The target is Enhancer of rudimentary homolog: QSHTILLVQPTKRPEGRTYADYESVNECMEGVCKMYEEHLKRMNPNSPSITYDISQLFDFIDDLADLSCLVYRADTQTYQPYNKDWIKEKIYVLLRRQAQQAGK

The starting binder is a nanobody: EVQLVESGGGLVKPGGSLRLSCAASGFTASSVITAWFRQAPGKEREFVSAINAGGSTSYARSVKGRFTISRDNAKNSLYLQMNSLRAEDTAVYYCAAKLVELEGDRIEIIYYWGQGTLVTVSS

Folding the sequences together gives this model.
Amino acid sequence: QSHTILLVQPTKRPEGRTYADYESVNECMEGVCKMYEEHLKRMNPNSPSITYDISQLFDFIDDLADLSCLVYRADTQTYQPYNKDWIKEKIYVLLRRQAQQAGK
Amino acid sequence: EVQLVESGGGLVKPGGSLRLSCAASGFTASSVITAWFRQAPGKEREFVSAINAGGSTSYARSVKGRFTISRDNAKNSLYLQMNSLRAEDTAVYYCAAKLVELEGDRIEIIYYWGQGTLVTVSS
């Protein structure tokens, strides 16, 4: 479990910058997915489910002015930074794992 | 068929304790995010607690330190231990699961809910 700090700047306006911390990389990636899910819920609040192509999530990430995370490394006792492309890759892996559990 | 069935609700005095159970079927509870929500009369359904596939837990501020979520993987069941109960904890408690489906690159997220179990905290 690696403490992970997510850094988000939604637009070019720096007053919109936020951060969140998580106990693991997977929890951080779930947090990024939740950002997009809440975005979709605001556009379709009465829908019982959320559907999208992975490319739409990746476009949402690309449209953020900044998105990165800092992952704690116990072996060096430092935080390693990762960019949007790394985050997209980890999210894809996470979503595929979550989908494997259901026999729907 | 995905089903969530809550049990264990009832009447309890302030300061008391109650343990809720949720039996899951049609999916593996340890592979998804599962949660408890509650809805008091005249209010919107609100988040209480969640546990993810890795076993990490989260709690609403109003219940942290008093409620404990847990999962029994052998029984495919979710639990909520509620201690130090207060009148404002009175609500119908719902078990929920967030299921993800992926077909090609198309993602569908479906939220499943149980029918709820009533908890009344009253002297």

Residues are numbered sequentially along each chain, not by an antibody scheme. The binder's CDR3 loop pairs backbone to backbone with a target strand around Ile50 and Tyr52, and rests against helices bearing Glu37, Leu95 and Gln98. CDR1 meets target Gln101, and CDR2 meets target Glu27. All structures and binding outcomes here are computed, and none has been measured. Each trial alters the working design, the best binder so far, and is compared with it.

Problem 1. Binder Arg106 lies along target Thr51, Tyr52 and Asp53, hydrogen-bonding to Thr51 and forming a salt bridge with Asp53. Does R106L strengthen predicted binding?

Solution. No, it stays about the same. Leucine still touches target Thr51 and Tyr52 but loses both polar links, which suggests they are dispensable. Arg106 stays.

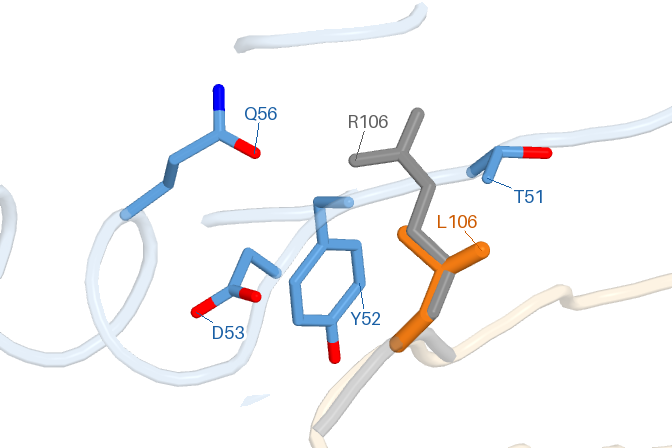
R106L, with the old side chain gray, the new one orange, and target Thr51, Tyr52, Asp53 and Gln56 blue. These views use one predicted model apiece and draw its polar contacts as dashes; the description keeps to bonds found in a majority of the models.

Problem 2. Binder Tyr112, in CDR3, has no lasting contact with the target. Does Y112F reduce predicted affinity?

Solution. No, it leaves it about as is. Phenylalanine makes no stable contact either, so the hydroxyl probably matters little. Tyr112 stays.

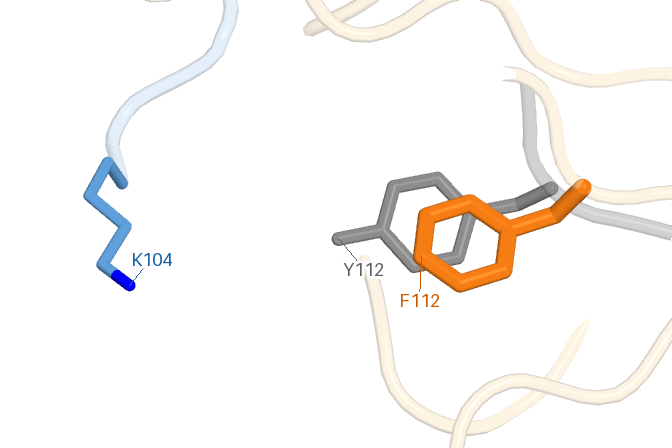
Y112F, shown with target Lys104.

Problem 3. Binder Val100 rests against the target helix at Gln98 and Ala99. Does the V100N variant enhance modelled binding?

Solution. No, it reduces it, and Val100 stays. The complex cannot be placed reliably, so the new contacts are unknown. Burying a polar amide here may be costly.

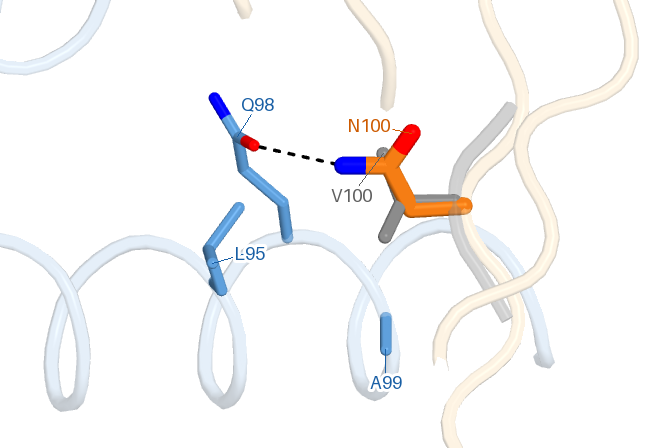
V100N beside target Leu95, Gln98 and Ala99.

Problem 4. Binder Arg106 pairs with target Asp53, while binder Ile109 touches target Glu37 and bonds to the backbone of Ile50. Do R106E and I109F together strengthen predicted binding?

Solution. No, it gets far weaker, and both are discarded. No dependable arrangement emerges. Glutamate could repel target Asp53 and the ring could crowd the interface, but their effects cannot be separated.

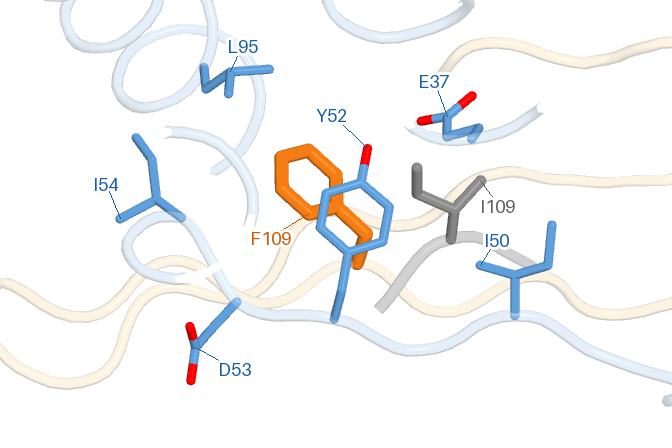
I109F among target residues including Glu37, Ile50 and Tyr52.

Problem 5. Binder Val100 contacts target Gln98 and Ala99. Does V100T reduce computed affinity?

Solution. No, it is essentially unchanged. Threonine retains the contact with target Gln98, though not Ala99. Its valine-like branching may explain why it is tolerated where asparagine is not. Val100 stays.

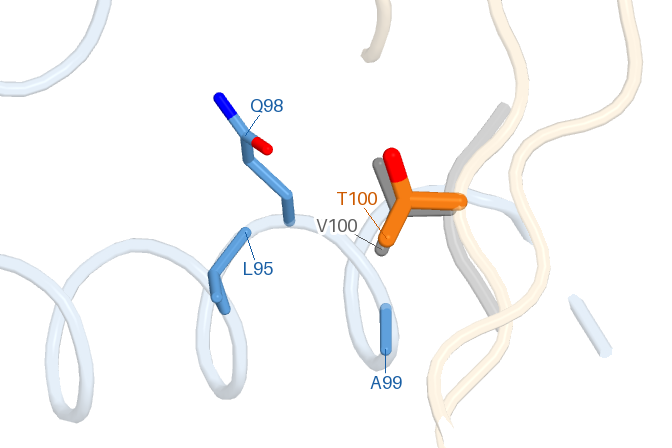
V100T beside target Leu95, Gln98 and Ala99.

Problem 6. Binder Ile109 sits against target Glu37, its backbone paired with Ile50. Does the I109Y variant enhance predicted binding?

Solution. No, it reduces it greatly, and Ile109 stays. The model settles on no trustworthy complex. Together with trial 4, this suggests that an aromatic ring is too bulky here.

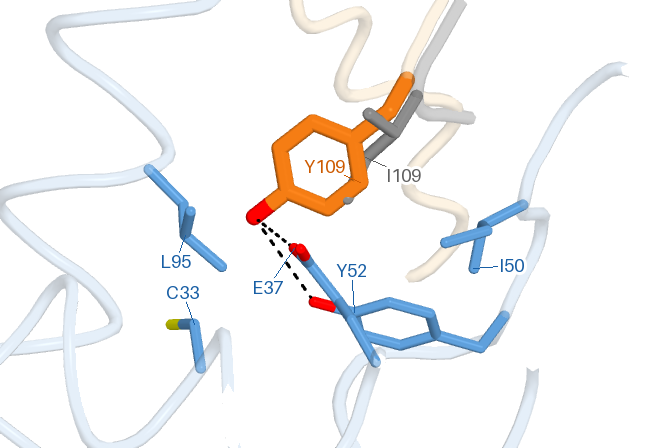
I109Y among target Cys33, Glu37, Ile50, Tyr52 and Leu95.

Problem 7. Binder Leu99 grazes target Ala102, and binder Asp105 touches target Ile54 and bonds to its backbone. Do L99V and D105F strengthen modelled binding?

Solution. No, it stays about the same, and neither is kept. Both new residues preserve those contacts, although binder Arg106 loses its polar links. Position 105 bonds through its main chain, which probably makes the side chain replaceable.

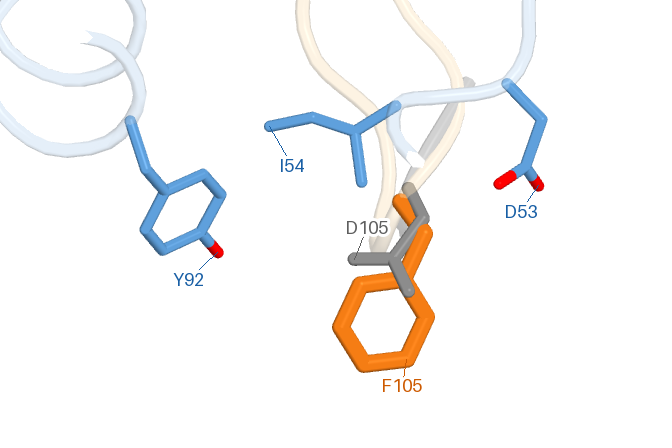
D105F with target Asp53, Ile54 and Tyr92.

Problem 8. Binder Ile109 meets target Glu37 and the backbone of Ile50. Does I109L reduce predicted affinity?

Solution. No, it remains much as it was. Leucine instead bonds to the backbone of target Tyr52 and touches Tyr52 and Leu95. The strand pairing appears to slip into another register that still accommodates an aliphatic side chain. Ile109 stays.

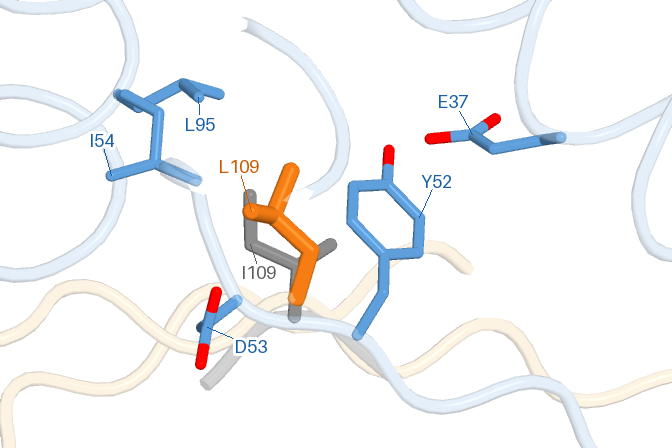
I109L, with the old binder laid onto the new pose, near target Glu37, Tyr52 and Leu95.

Problem 9. Binder Ser31, in CDR1, touches target Gln101. Binder Ile107 pairs with the backbone of target Tyr52 and contacts Tyr52, Ile54 and Leu95. Does the variant with S31N and I107V enhance computed binding?

Solution. Yes, it enhances it, and both enter the working design. Asn31 adds a hydrogen bond to the backbone of target Gln101, while Val107 gives up only the Leu95 contact. The amide's longer reach may help, but neither substitution is tested alone.

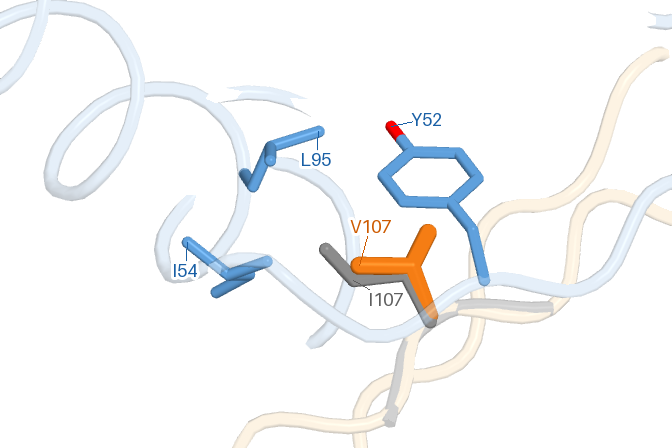
I107V beside target Tyr52, Ile54 and Leu95.

Problem 10. Binder Leu99 only brushes target Ala102. Does L99Q strengthen predicted binding?

Solution. No, it stays about level. Glutamine sits more firmly against target Ala102, but this peripheral contact seems to add little. Leu99 stays.

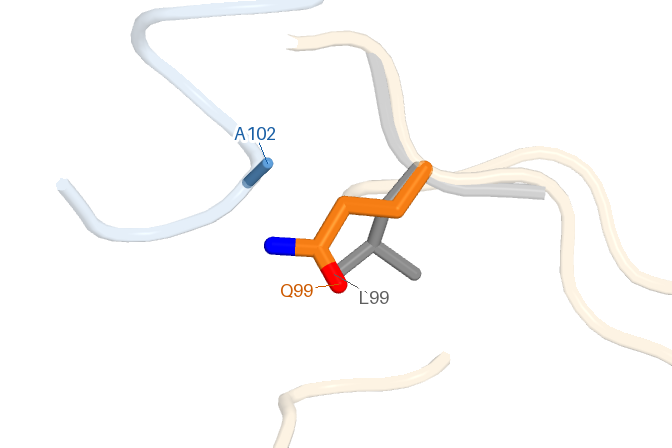
L99Q next to target Ala102.

Problem 11. Binder Gly26, in CDR1, makes no persistent target contact. Does G26M reduce modelled affinity?

Solution. Yes, it reduces it, and Gly26 stays. Methionine does not engage the target either. Binder Asn31 and Val32 lose their hold on target Gln101 and Ala102, although CDR3 gains bonds to target Arg96 and Pro48. Glycine may permit a backbone shape that positions CDR1.

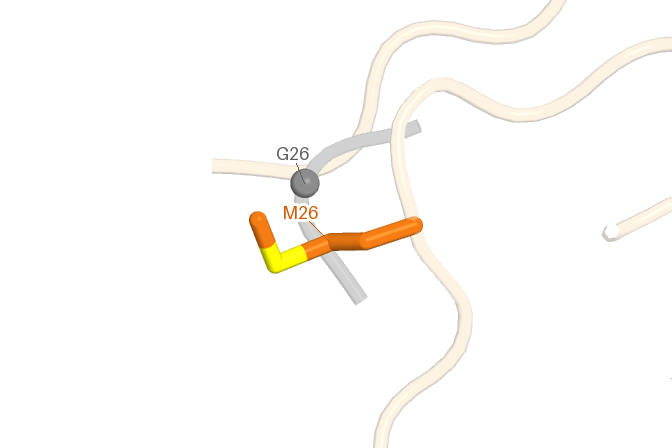
G26M, with the old binder laid onto the new pose and no target residue near enough to draw.

Problem 12. Binder Tyr111 lightly touches target Glu37, Lys41 and Pro48. Does the Y111D variant enhance predicted binding?

Solution. No, it is about unaltered. Aspartate finds no lasting partner, even in target Lys41, so the ring apparently contributes little at this stage. Tyr111 stays.

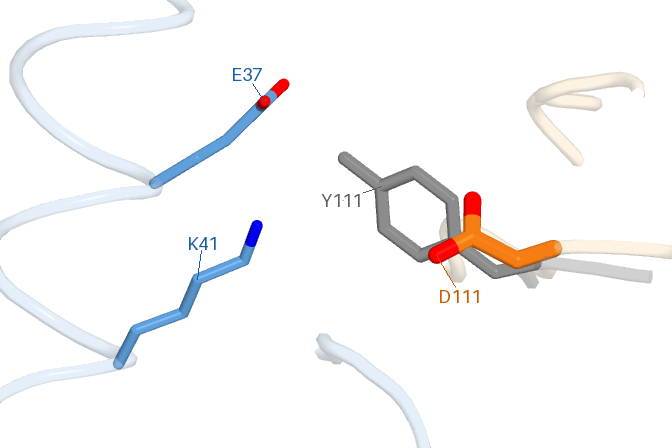
Y111D with target Glu37 and Lys41.

Problem 13. Binder Leu102, in CDR3, leans on target Arg96. Does L102M strengthen computed binding?

Solution. Yes, it strengthens it, and Met102 joins the working design. Methionine contacts target Ile54, Leu95 and Ala99 as well as Arg96. Its flexible, unbranched chain probably fits this largely nonpolar patch better. The gain comes despite binder Arg106 losing its salt bridge.

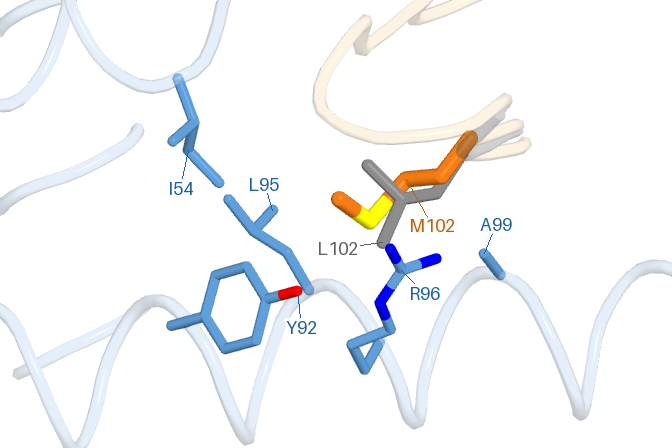
L102M among target Ile54, Tyr92, Leu95, Arg96 and Ala99.

Problem 14. Binder Ile109 lies against target Glu37 and pairs with the backbone of Ile50. Does I109N reduce predicted affinity?

Solution. Yes, it lowers it, and Ile109 stays. Asparagine keeps the backbone pairing and hydrogen-bonds to target Glu37. That bond apparently fails to repay the lost packing and the cost of stripping water from an amide.

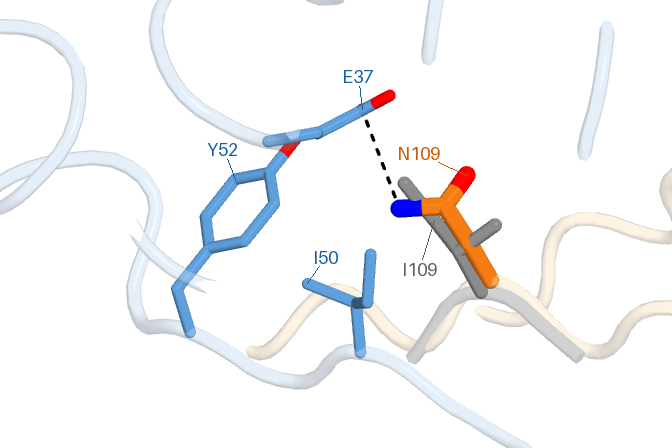
I109N beside target Glu37, Ile50 and Tyr52.

Problem 15. Binder Ser56, in CDR2, hydrogen-bonds to target Glu27, and binder Val100 touches target Gln98 and Ala99. Does the variant with S56T and V100K enhance modelled binding?

Solution. No, it reduces it, and both are dropped. Thr56 keeps its bond. Lys100 forms a salt bridge with target Glu37, bonds to Gln98 and touches Leu95, while binder Tyr111 leaves target Lys41. The new contacts do not explain the decline. Lysine may compete with binder Lys98 for the same glutamate, but either substitution could be responsible.

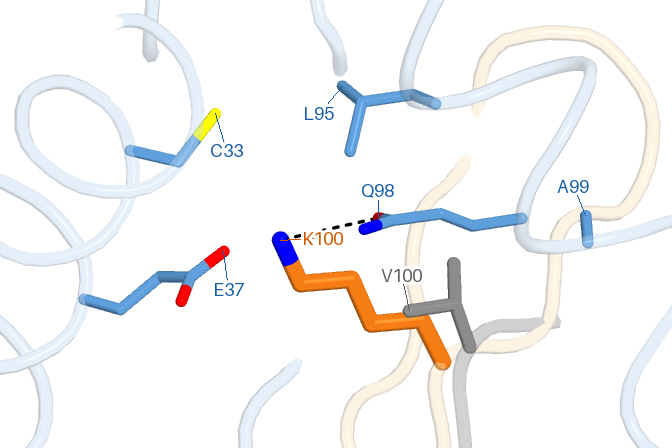
V100K among target Cys33, Glu37, Leu95, Gln98 and Ala99.

Problem 16. Binder Lys98 forms a salt bridge with target Glu37, and binder Val100 rests on target Gln98 and Ala99. Do K98R and V100P strengthen predicted binding?

Solution. Yes, they strengthen it, and both are carried forward. Arg98 keeps the bridge, and Pro100 lies against target Gln98 and Ala102. Binder Tyr111 gains a backbone bond to target Pro48, binder Met102 trades target Ala99 for Tyr92, and binder Val107 leaves target Ile54. Proline may stiffen the loop while arginine offers more ways to bond, though the credit belongs to the pair.

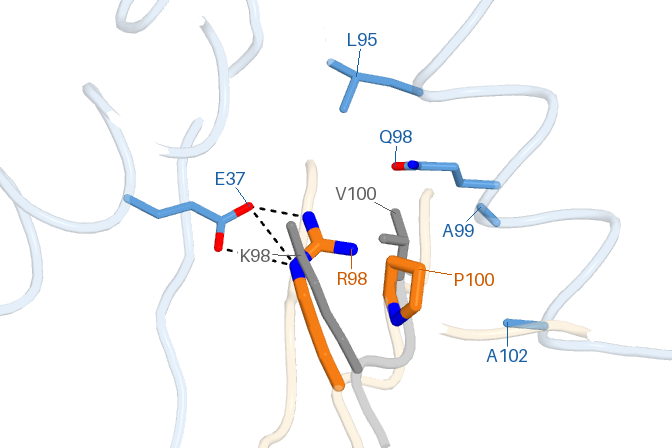
V100P and K98R with target Glu37, Leu95, Gln98, Ala99 and Ala102.

Problem 17. Binder Ile110 scarcely reaches target Pro48 and Ser49. Does I110T reduce computed affinity?

Solution. No, it raises it, and Thr110 enters the working design. Threonine settles against target Ser49, where a smaller, polar side chain plausibly fits better. Elsewhere, binder Asn52 gains contact with target Glu30, and binder Arg98 bonds to target Gln98.

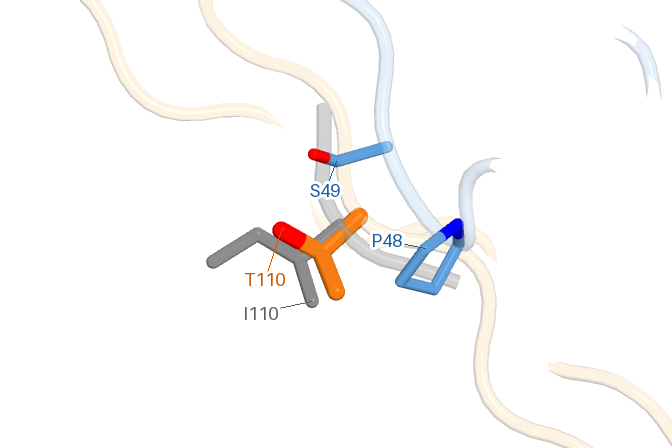
I110T beside target Pro48 and Ser49.

Problem 18. Binder Gly54, in CDR2, has no stable target contact, and binder Glu101 skims target Ala99. Does the variant with G54E and E101S enhance predicted binding?

Solution. No, it is much the same, and neither is kept. Glu54 hydrogen-bonds to target Ser24 and Asn26, while Ser101 remains marginal. Binder Asn52 loses its bond to target Glu27, which may offset the gains.

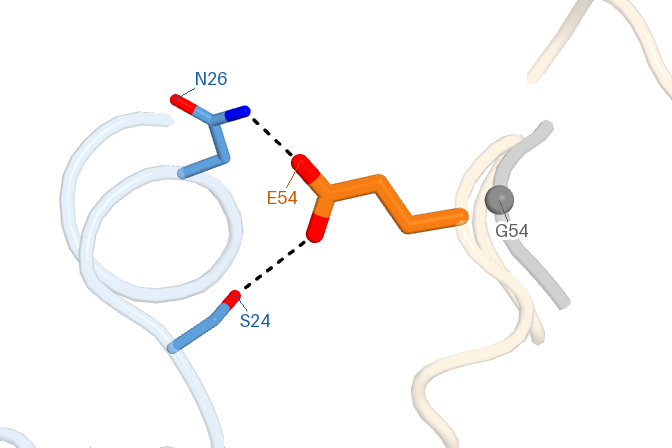
G54E with target Ser24 and Asn26.

Problem 19. Binder Ile109 now touches both target Glu37 and Ile50, still pairing with the latter's backbone. Does I109V strengthen modelled binding?

Solution. No, it stays about the same. Valine preserves these contacts, so isoleucine's extra carbon seems unnecessary. Ile109 stays.

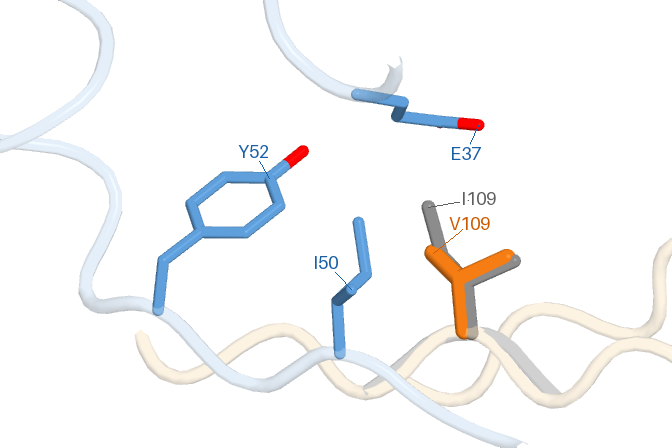
I109V beside target Glu37, Ile50 and Tyr52.

The best design overall carries S31N, K98R, V100P, L102M, I107V and I110T, and is predicted to bind far better than the starting nanobody.

Its sequence is: EVQLVESGGGLVKPGGSLRLSCAASGFTASNVITAWFRQAPGKEREFVSAINAGGSTSYARSVKGRFTISRDNAKNSLYLQMNSLRAEDTAVYYCAARLPEMEGDRVEITYYWGQGTLVTVSS

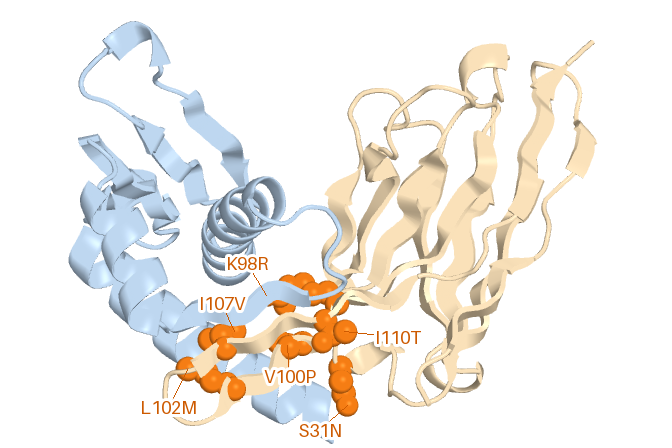
The final complex, with the target pale blue, the binder pale orange and the side chains that differ from the start as orange spheres.

The predictions favor a CDR3 that pairs with the target's strand, with binder positions 105, 107, 109 and 111 bonding to the backbones of target Ile54, Tyr52, Ile50 and Pro48. Along this stretch, position 109 does best with an aliphatic side chain (isoleucine, valine or leucine), valine serves at 107, and threonine improves on isoleucine at 110. The side chains at binder positions 105 and 111 appear more forgiving, as does the loss of the salt bridge at 106.

Against the target's helices, the predictions favor a flexible, nonpolar methionine at binder position 102, a compact residue at 100, and a positive charge at 98 facing target Glu37. Binder Asn31, Asn52 and Ser56 supply hydrogen bonds to target Gln101, Glu30 and Glu27. Support for Arg98 with Pro100, and for Asn31 with Val107, applies only to each pair.

The binder changes to avoid are aromatic rings or asparagine at 109, asparagine at 100, and methionine in place of Gly26. Lysine at 100 and glutamate at 106 are also suspect, although each lowers predicted binding in a trial that includes a second substitution.